The target is a polymerase beta nucleotidyltransferase domain-containing protein from an uncultured Candidatus Thioglobus species, and the sequence used here may represent one domain of it. Its binding site spans a helix, the loops on either side and a short stretch of strand. The binder is a nanobody. All structures here are computed, and every effect on binding is a prediction rather than a measurement.

Target sequence: MRISPEMRQYFKSACQNVEDKAFLFGSRANDSKRGGDIDVFILSNKHYDSDTVRTIRAKFMQKFGWQKLDLINWTFDEKNTFKDLVMDEAIEL

Starting nanobody: QVQLVETGGGSVQAGDSLTLSCAASERIEGLDSMGWYRQVPGKEREPVAALIIVVDSTNYADSVEGRFTISRDNAKNTMYLRMSSLKPEDTAVYYCAAEVEISRGRYYDYWGQGTQVTVSS

The two are predicted to dock like this:
């Protein structure tokens, strides 16, 4: 399943700074061991610390149920082959 | 490497109680969440109950809320699922699973081998 308006708003609100942007990307349908995975990345000027990312994920699961969530934080200027690949398919939330 | 081993499965009658255990071979560092999935043949695994460690919270599927209770004994590295008022619909293979952060933004799932629960009417 894609993403509900409530989930979309959650990730937008989870951004730590006003300039940060959240994106939805790919599905792991072929690798699904459970129902639809949610794949999100957040772009920011500086990397979030690990505790911030972990808390965003945990509070999502607390609110929307225990489920597989891939949440990645990248900086806007970071060079990364995987980032480049997913940017082509990503949808800004 | 962490191994998760489920015990406590079996065959019971509707209305009975059963407690599943999930023992970890060692303390799990970086644990974000840990819980139970179940799977009926021909269907996808579904979440049942979880401890969301990072925010010290529990989560239950609607179908089991009020009947199942998840808990953990940290000294024994063991998680429990107490299942009360069992129904035939609860018949499934139950898997324990743990999700850990292995590096920034990267997560690894440990899975048990599963234990069969069969509830006869």
């Amino acid at each position: 399943m894609r993403i509900s308006p409530e989930m979309r708003q959650y990730f937008k609100s989870a951004c730590q700074n006003v300039e940060d942007k959240a994106f939805l990307f790919g599905s792991r349908a072929n690798d699904s061991k459970r129902g639809g995975d949610i794949d999100v990345f957040i772009l920011s000027n500086k990397h979030y610390d690990s505790d911030t990312v972990r808390t965003i994920r945990a509070k999502f699961m607390q609110k929307f149920g225990w489920q597989k969530l891939d949440l990645i934080n990248w900086t806007f200027d970071e060079k990364n082959t995987f980032k480049d690949l997913v940017m082509d398919e990503a949808i800004e939330l | 490497q962490v191994q998760l081993v489920e015990t406590g499965g079996g065959s019971v009658q509707a209305g009975d109680s059963l407690t599943l255990s999930c023992a970890a071979s060692e303390r799990i560092e970086g644990l974000d969440s840990m819980g139970w999935y179940r799977q009926v043949p021909g269907k996808e695994r579904e979440p049942v109950a979880a401890l969301i460690i990072v925010v010290d919270s529990t989560n239950y599927a609607d179908s089991v809320e009020g009947r199942f209770t998840i808990s953990r004994d940290n000294a024994k590295n063991t998680m429990y699922l107490r299942m009360s008022s069992l129904k035939p619909e609860d018949t499934a293979v139950y898997y324990c699973a743990a999700e850990v952060e292995i590096s920034r933004g990267r997560y690894y799932d440990y899975w048990g081998q599963g234990t069969q629960v069969t509830v006869s009417s």

Residues are numbered sequentially along each chain, without an antibody numbering scheme. In the starting model, the nanobody's D32, E99, E101 and D109 form salt bridges with a basic patch made of target R54, R57 and K68. Its CDR2 lies against the helix around target A58 and Q62, while its S33, Y37 and A50 surround target W66. Each mutant is built on and compared with the baseline, the best design so far.

L31R+N59R is predicted to weaken binding greatly. In the baseline, L31 in CDR1 makes a backbone hydrogen bond to target R54, and N59 in CDR2 rests against target G65 and hydrogen bonds to the backbone of target W66. The mutant cannot be placed reliably on the target, so its contacts are unknown. Adding positive charge opposite a basic surface is a plausible cause, but neither arginine can be singled out.

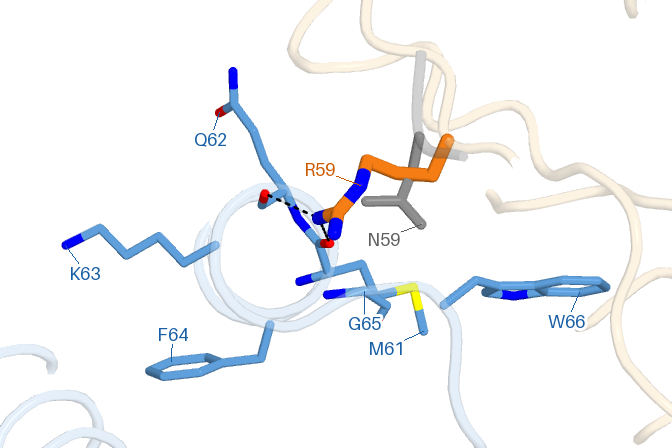
N59R beside target M61, Q62, G65 and W66, with the old side chain in gray, the new one in orange and the target's residues in blue. Here and below, any dashes link polar atoms that lie close in one sampled model; some don't hold up in repeat predictions, and the text doesn't count them.

Predicted affinity is lower for D32E+N59Q. Each substitution lengthens a side chain by one carbon. E32 in CDR1 keeps the salt bridges to target R54 and R57, while Q59 leaves target G65 and W66 for target Q62. Elsewhere, the nanobody's E101 loses its hydrogen bond to target S50 and its packing against target R54. Preserving chemistry apparently does not guarantee the same fit, though either substitution could be responsible.

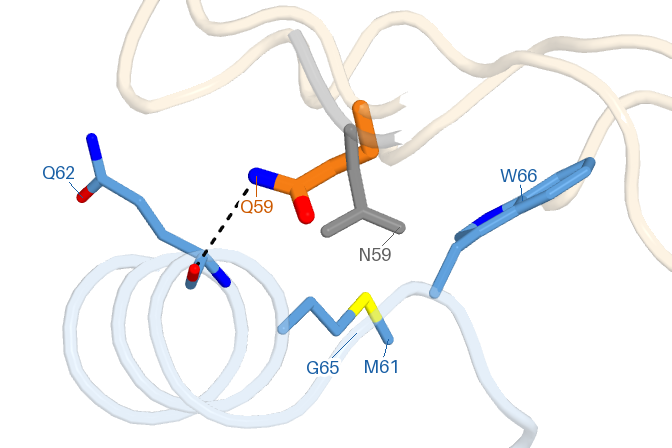
N59Q with target M61, Q62, G65 and W66.

D109W comes out ahead in the prediction. The aspartate in CDR3 forms a salt bridge with target K68, whereas the tryptophan lies against target W66, Q67 and K68. An exposed salt bridge is often worth little because water competes for both charges, and a broad ring covering nonpolar surface probably offers more. D109W enters the baseline.

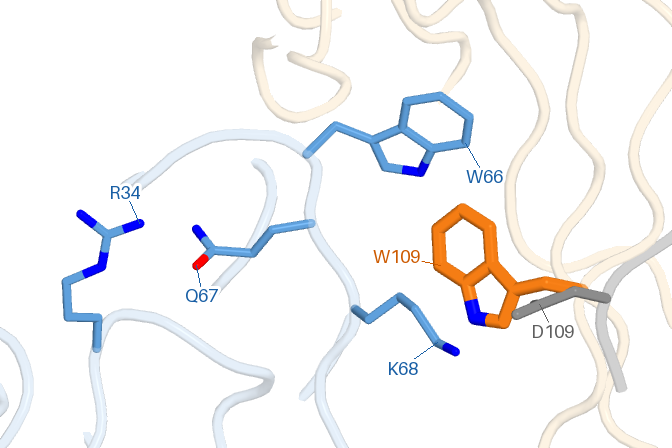
D109W with target W66, Q67 and K68.

L31T leaves predicted affinity essentially unchanged. In the current baseline, L31 only grazes target R54, and the threonine makes no lasting contact. This CDR1 side chain seems to contribute little, and the leucine stays.

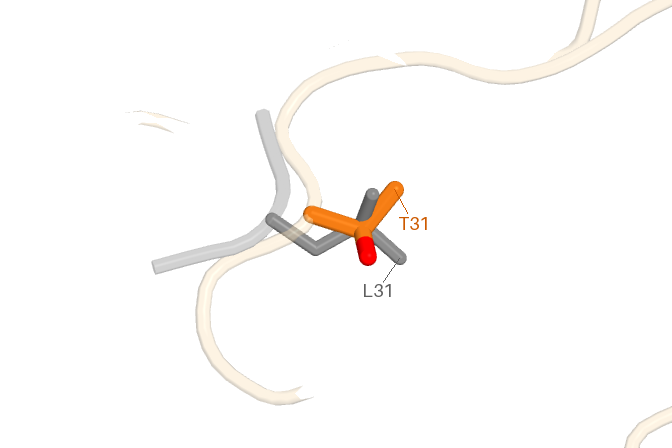
L31T, with no target residue near enough to be drawn.

V54A is predicted to weaken binding. The valine in CDR2 sits against target R54 and A58, but alanine reaches only the arginine. The nanobody's E101 also loses its packing against that arginine, although its D32 gains a salt bridge to target R57. The valine's methyl groups probably fill space along the helix that alanine leaves empty.

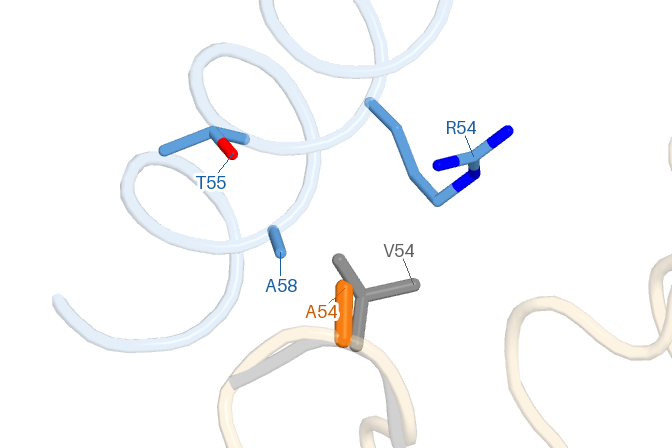
V54A with target R54, T55 and A58.

V55Y falls far behind in the prediction. This neighboring CDR2 valine touches target A58 and K59, and the tyrosine retains only A58. The nanobody's S57 also loses its packing against target Q62, as does its E101 against target R54. A long, rigid ring may fit poorly here and disturb the way the loop lies on the helix.

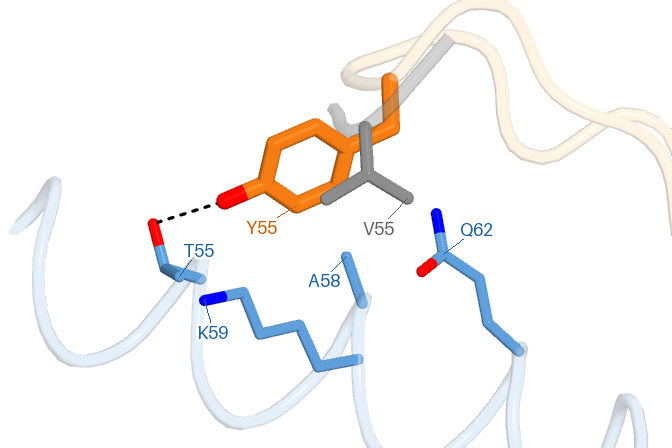
V55Y with target T55, A58, K59 and Q62.

For D32Q+W109Q, predicted affinity is lower. D32 has a salt bridge to target R54, while the neutral Q32 merely brushes target R54 and R57. Q109 gives up the tryptophan's contacts with target W66 and Q67 and scarcely reaches target K68. A charge pair and an aromatic contact vanish together, so the cost cannot be divided between them.

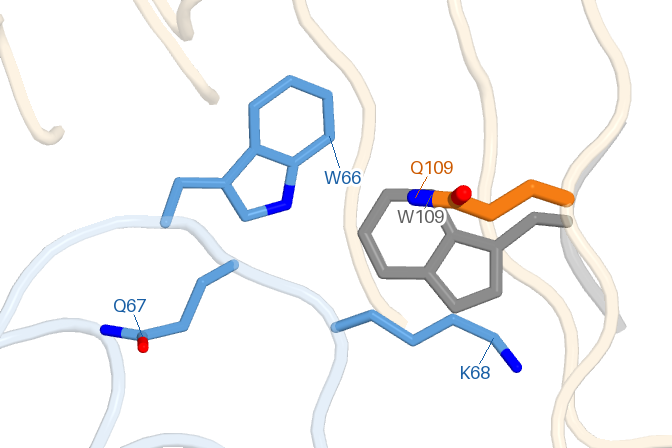
W109Q with target W66, Q67 and K68.

G105S makes no appreciable difference to predicted binding. The glycine in CDR3 has no stable contact, and serine comes only lightly against target V53, L71 and N73. There appears to be room for a side chain, but this small one brings no evident benefit and is not kept.

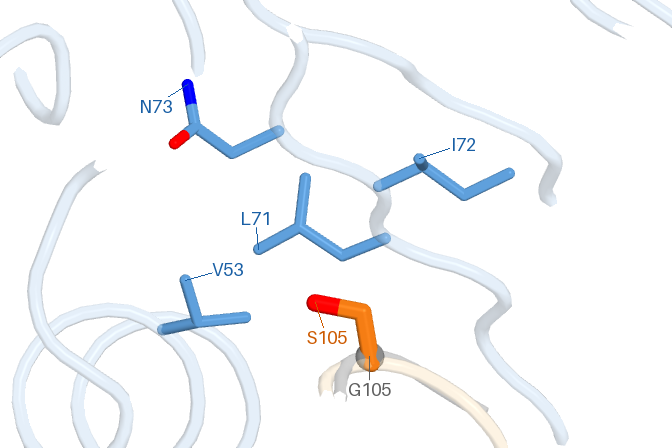
G105S with target V53, L71, I72 and N73.

E99W is predicted to weaken binding sharply. The glutamate in CDR3 pairs with target R57, and the tryptophan instead leans on target K68. The salt bridge between the nanobody's D32 and target R54 disappears too, along with contacts made by its E101 and W109. The exchange of an acid for tryptophan that helps at position 109 thus fares badly here, probably because it removes a partner for the arginine and adds bulk that displaces its neighbors.

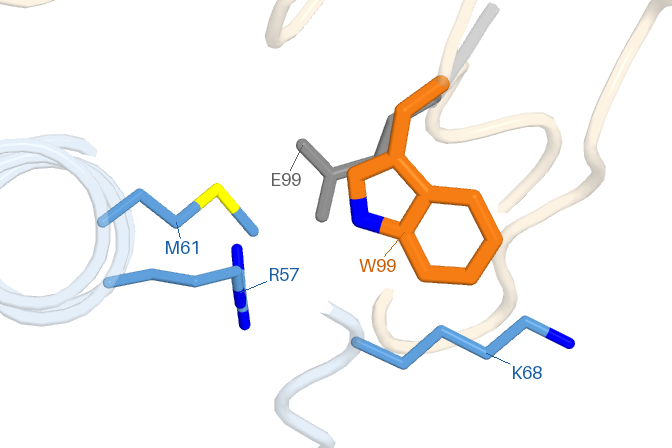
E99W with target R57, M61 and K68.

With S33N, predicted affinity is higher. The serine in CDR1 both touches and hydrogen bonds to target W66, and asparagine keeps only the packing. However, the nanobody's E99 now hydrogen bonds to W66, its A97 comes against the same residue, and its D32 gains a salt bridge to target R57. Contacts of its I52 with target Q62 and its W109 with target Q67 are lost. The benefit seems to be indirect, arising from a better arrangement around the target tryptophan. S33N joins D109W in the baseline.

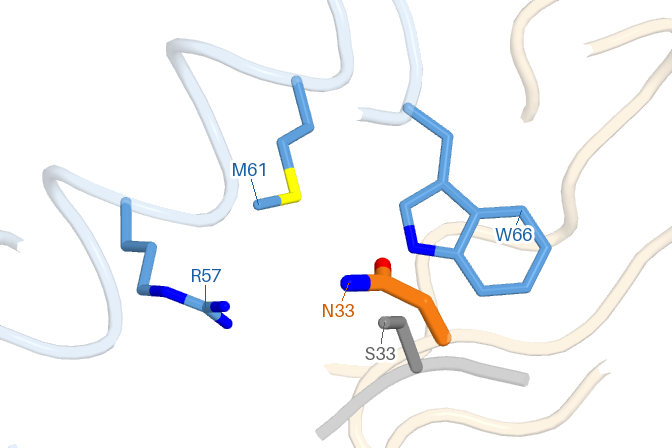
S33N with target R57, M61 and W66.

W109Y comes out behind in the prediction. Tyrosine touches target W66 and K68, just as the tryptophan does in this baseline. The nanobody's framework shifts its contacts, with P47 meeting target W66 and Y37 losing a hydrogen bond to that residue's backbone. An aromatic ring alone appears insufficient, and the larger indole may seat the target loop better.

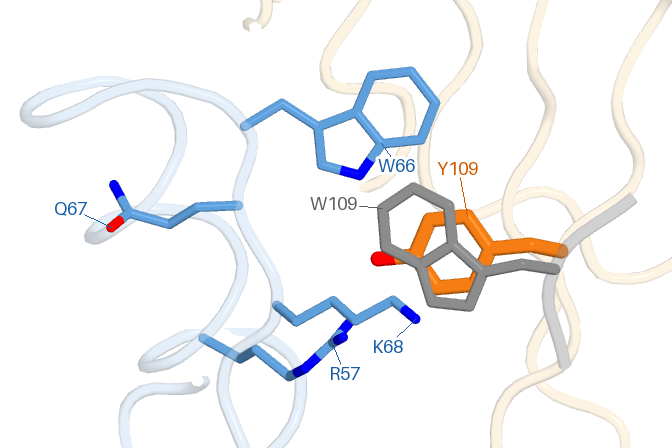
W109Y with target R57, W66, Q67 and K68.

V54D lowers predicted affinity. The aspartate forms a salt bridge with target R54 but gives up the valine's packing against target R54 and A58. Together with V54A, this suggests that the position needs nonpolar bulk, and that another charge pair does not compensate for losing it.

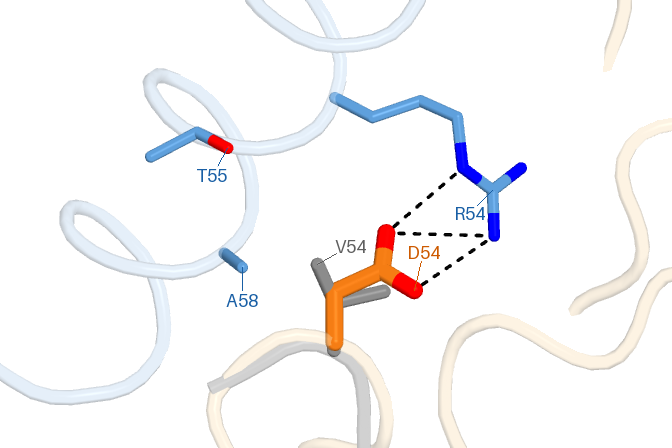
V54D with target R54, T55 and A58.

Predicted affinity is much lower for A50I. Both side chains at this CDR2 position touch target W66. With isoleucine, however, the nanobody's Y37 loses its hydrogen bond to the W66 backbone, its E99 no longer lies against that residue, and its R104 leaves target S50. New contacts from its P47 and I52 do not make up the difference. The alanine probably leaves space that the target tryptophan needs.

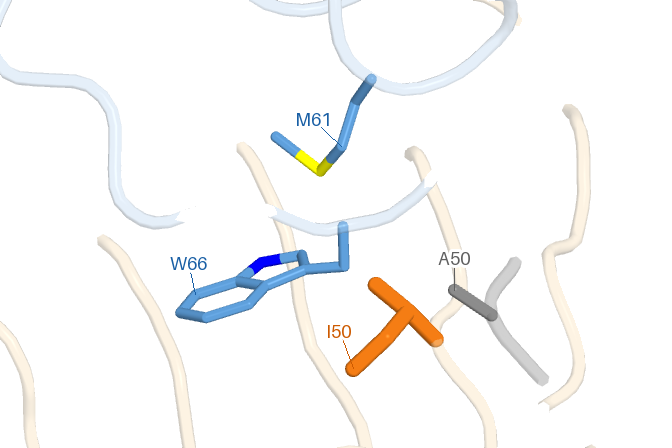
A50I with target M61 and W66.

A98V is predicted to weaken binding. Alanine and valine at this CDR3 position are both only marginally in contact with target W66, so direct contacts do not explain the result. The nanobody's I52 gains target Q62, but its N59, E99 and R104 lose packing against target G65, W66 and S50, respectively. A branched side chain may alter how the base of the loop sits.

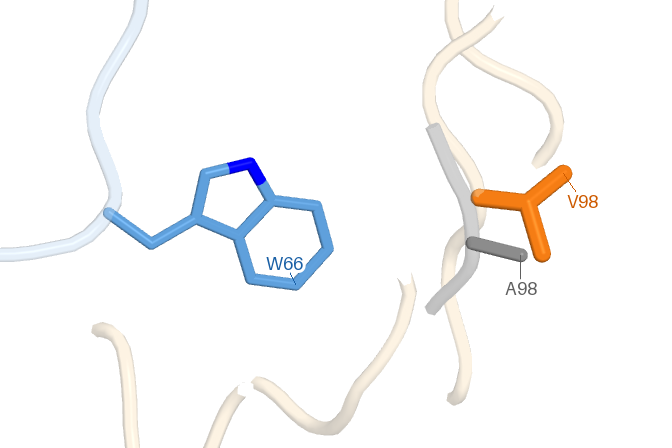
A98V with target W66.

V55I+G105Y is predicted to strengthen binding. I55 keeps the valine's contacts with target A58 and K59 and extends to target Q62. Where glycine had no lasting contact, Y105 lies against target V53, L71 and I72 and hydrogen bonds to the backbone of target N73. The nanobody's I52 also regains target Q62, while its N59 leaves target G65. Both substitutions plausibly improve the fit, but this mutant cannot separate their contributions. Both are carried into the baseline.

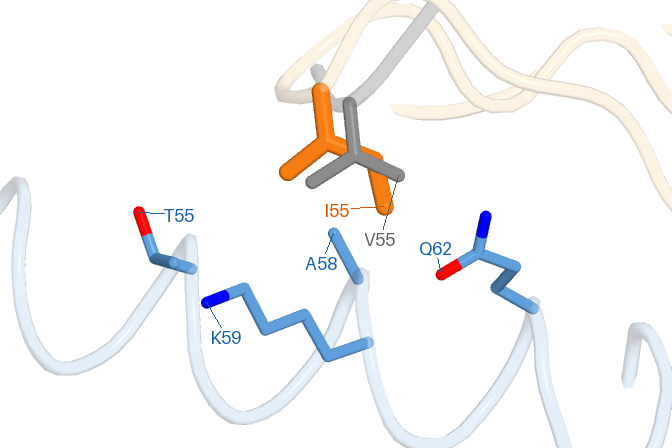
V55I with target T55, A58, K59 and Q62.

Y105Q comes out about level in the prediction. Glutamine keeps the contact with target V53 and the hydrogen bond to the backbone of target N73, but loses target L71 and I72. The nanobody's N59 gains a hydrogen bond to the backbone of target M61. The ring therefore seems dispensable. Either the shared contacts suffice, or the previous gain owes much to V55I. The tyrosine stays.

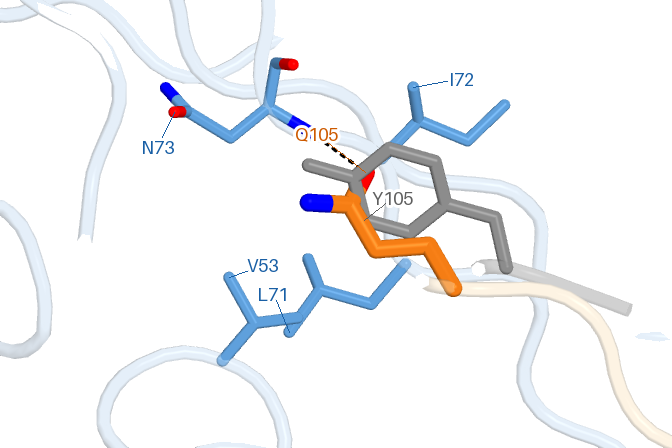
Y105Q with target V53, L71, I72 and N73.

E99M greatly lowers predicted affinity. In this baseline, the glutamate forms a salt bridge with target R57 and both touches and hydrogen bonds to target W66. Methionine simply rests against the arginine. The nanobody's N33 and N59 gain hydrogen bonds to target W66, but its Y37 and A97 lose interactions there. Since methionine is close to glutamate in size, this result and E99W together point to the carboxylate as the important feature.

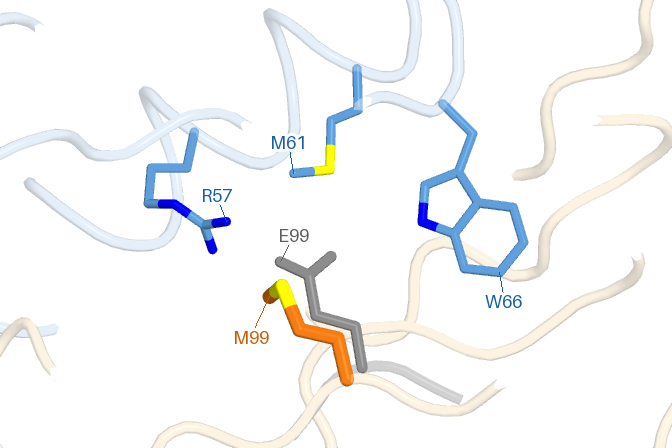
E99M with target R57, M61 and W66.

With Y107H, predicted affinity stays about the same. The tyrosine in CDR3 lies against target R57, and histidine keeps that contact while adding a hydrogen bond to it. The nanobody's N59 also picks up a contact with target Q62. Either ring seems adequate beside the arginine, and the baseline keeps Y107.

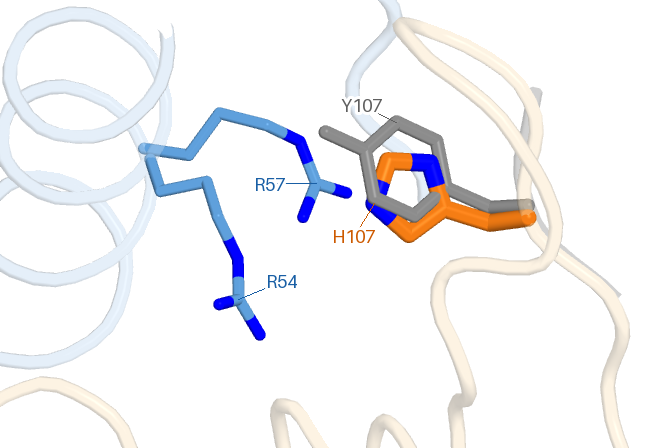
Y107H with target R54 and R57.

The best design overall is S33N+V55I+G105Y+D109W. Its predicted affinity is much higher than that of the starting nanobody, and its interface is modelled with confidence.

Final nanobody: QVQLVETGGGSVQAGDSLTLSCAASERIEGLDNMGWYRQVPGKEREPVAALIIVIDSTNYADSVEGRFTISRDNAKNTMYLRMSSLKPEDTAVYYCAAEVEISRYRYYWYWGQGTQVTVSS

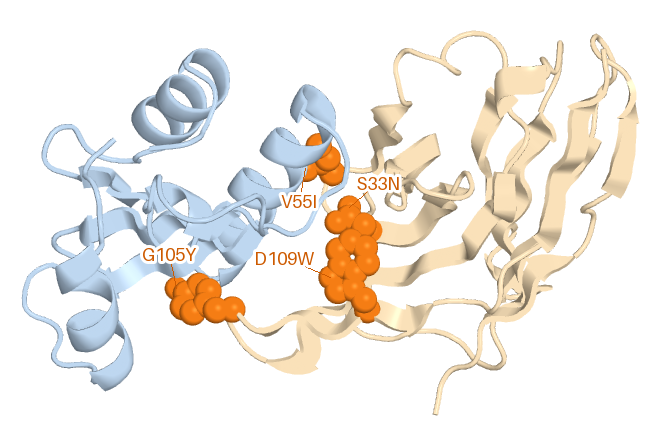
The whole final complex, with the target in pale blue, the nanobody in pale orange and the side chains that differ from the start as orange spheres.

The predictions favor a binder that encloses target W66 and offers acidic partners to target R54 and R57. On the nanobody, E99 links these two features and is poorly replaced by either nonpolar residue tried. D32 and E101 supply further salt bridges, although their individual worth is not isolated. Around the target tryptophan, the preferred binder residues are asparagine at 33, alanine at 50 and 98, and tryptophan at 109, with framework Y37 bonding to the target backbone.

Along the target helix, the predictions favor compact, branched, nonpolar side chains, with valine at binder position 54 and isoleucine, adopted together with Y105, at 55. Binder position 105 accepts tyrosine or glutamine reaching target V53 and N73, position 107 accepts tyrosine or histidine, and position 31 tolerates threonine. The changes to avoid are removing the acid at 99, adding bulk at 50 or 98, putting alanine or aspartate at 54, placing tyrosine at 55, shrinking the tryptophan at 109, and introducing arginines at 31 and 59 together.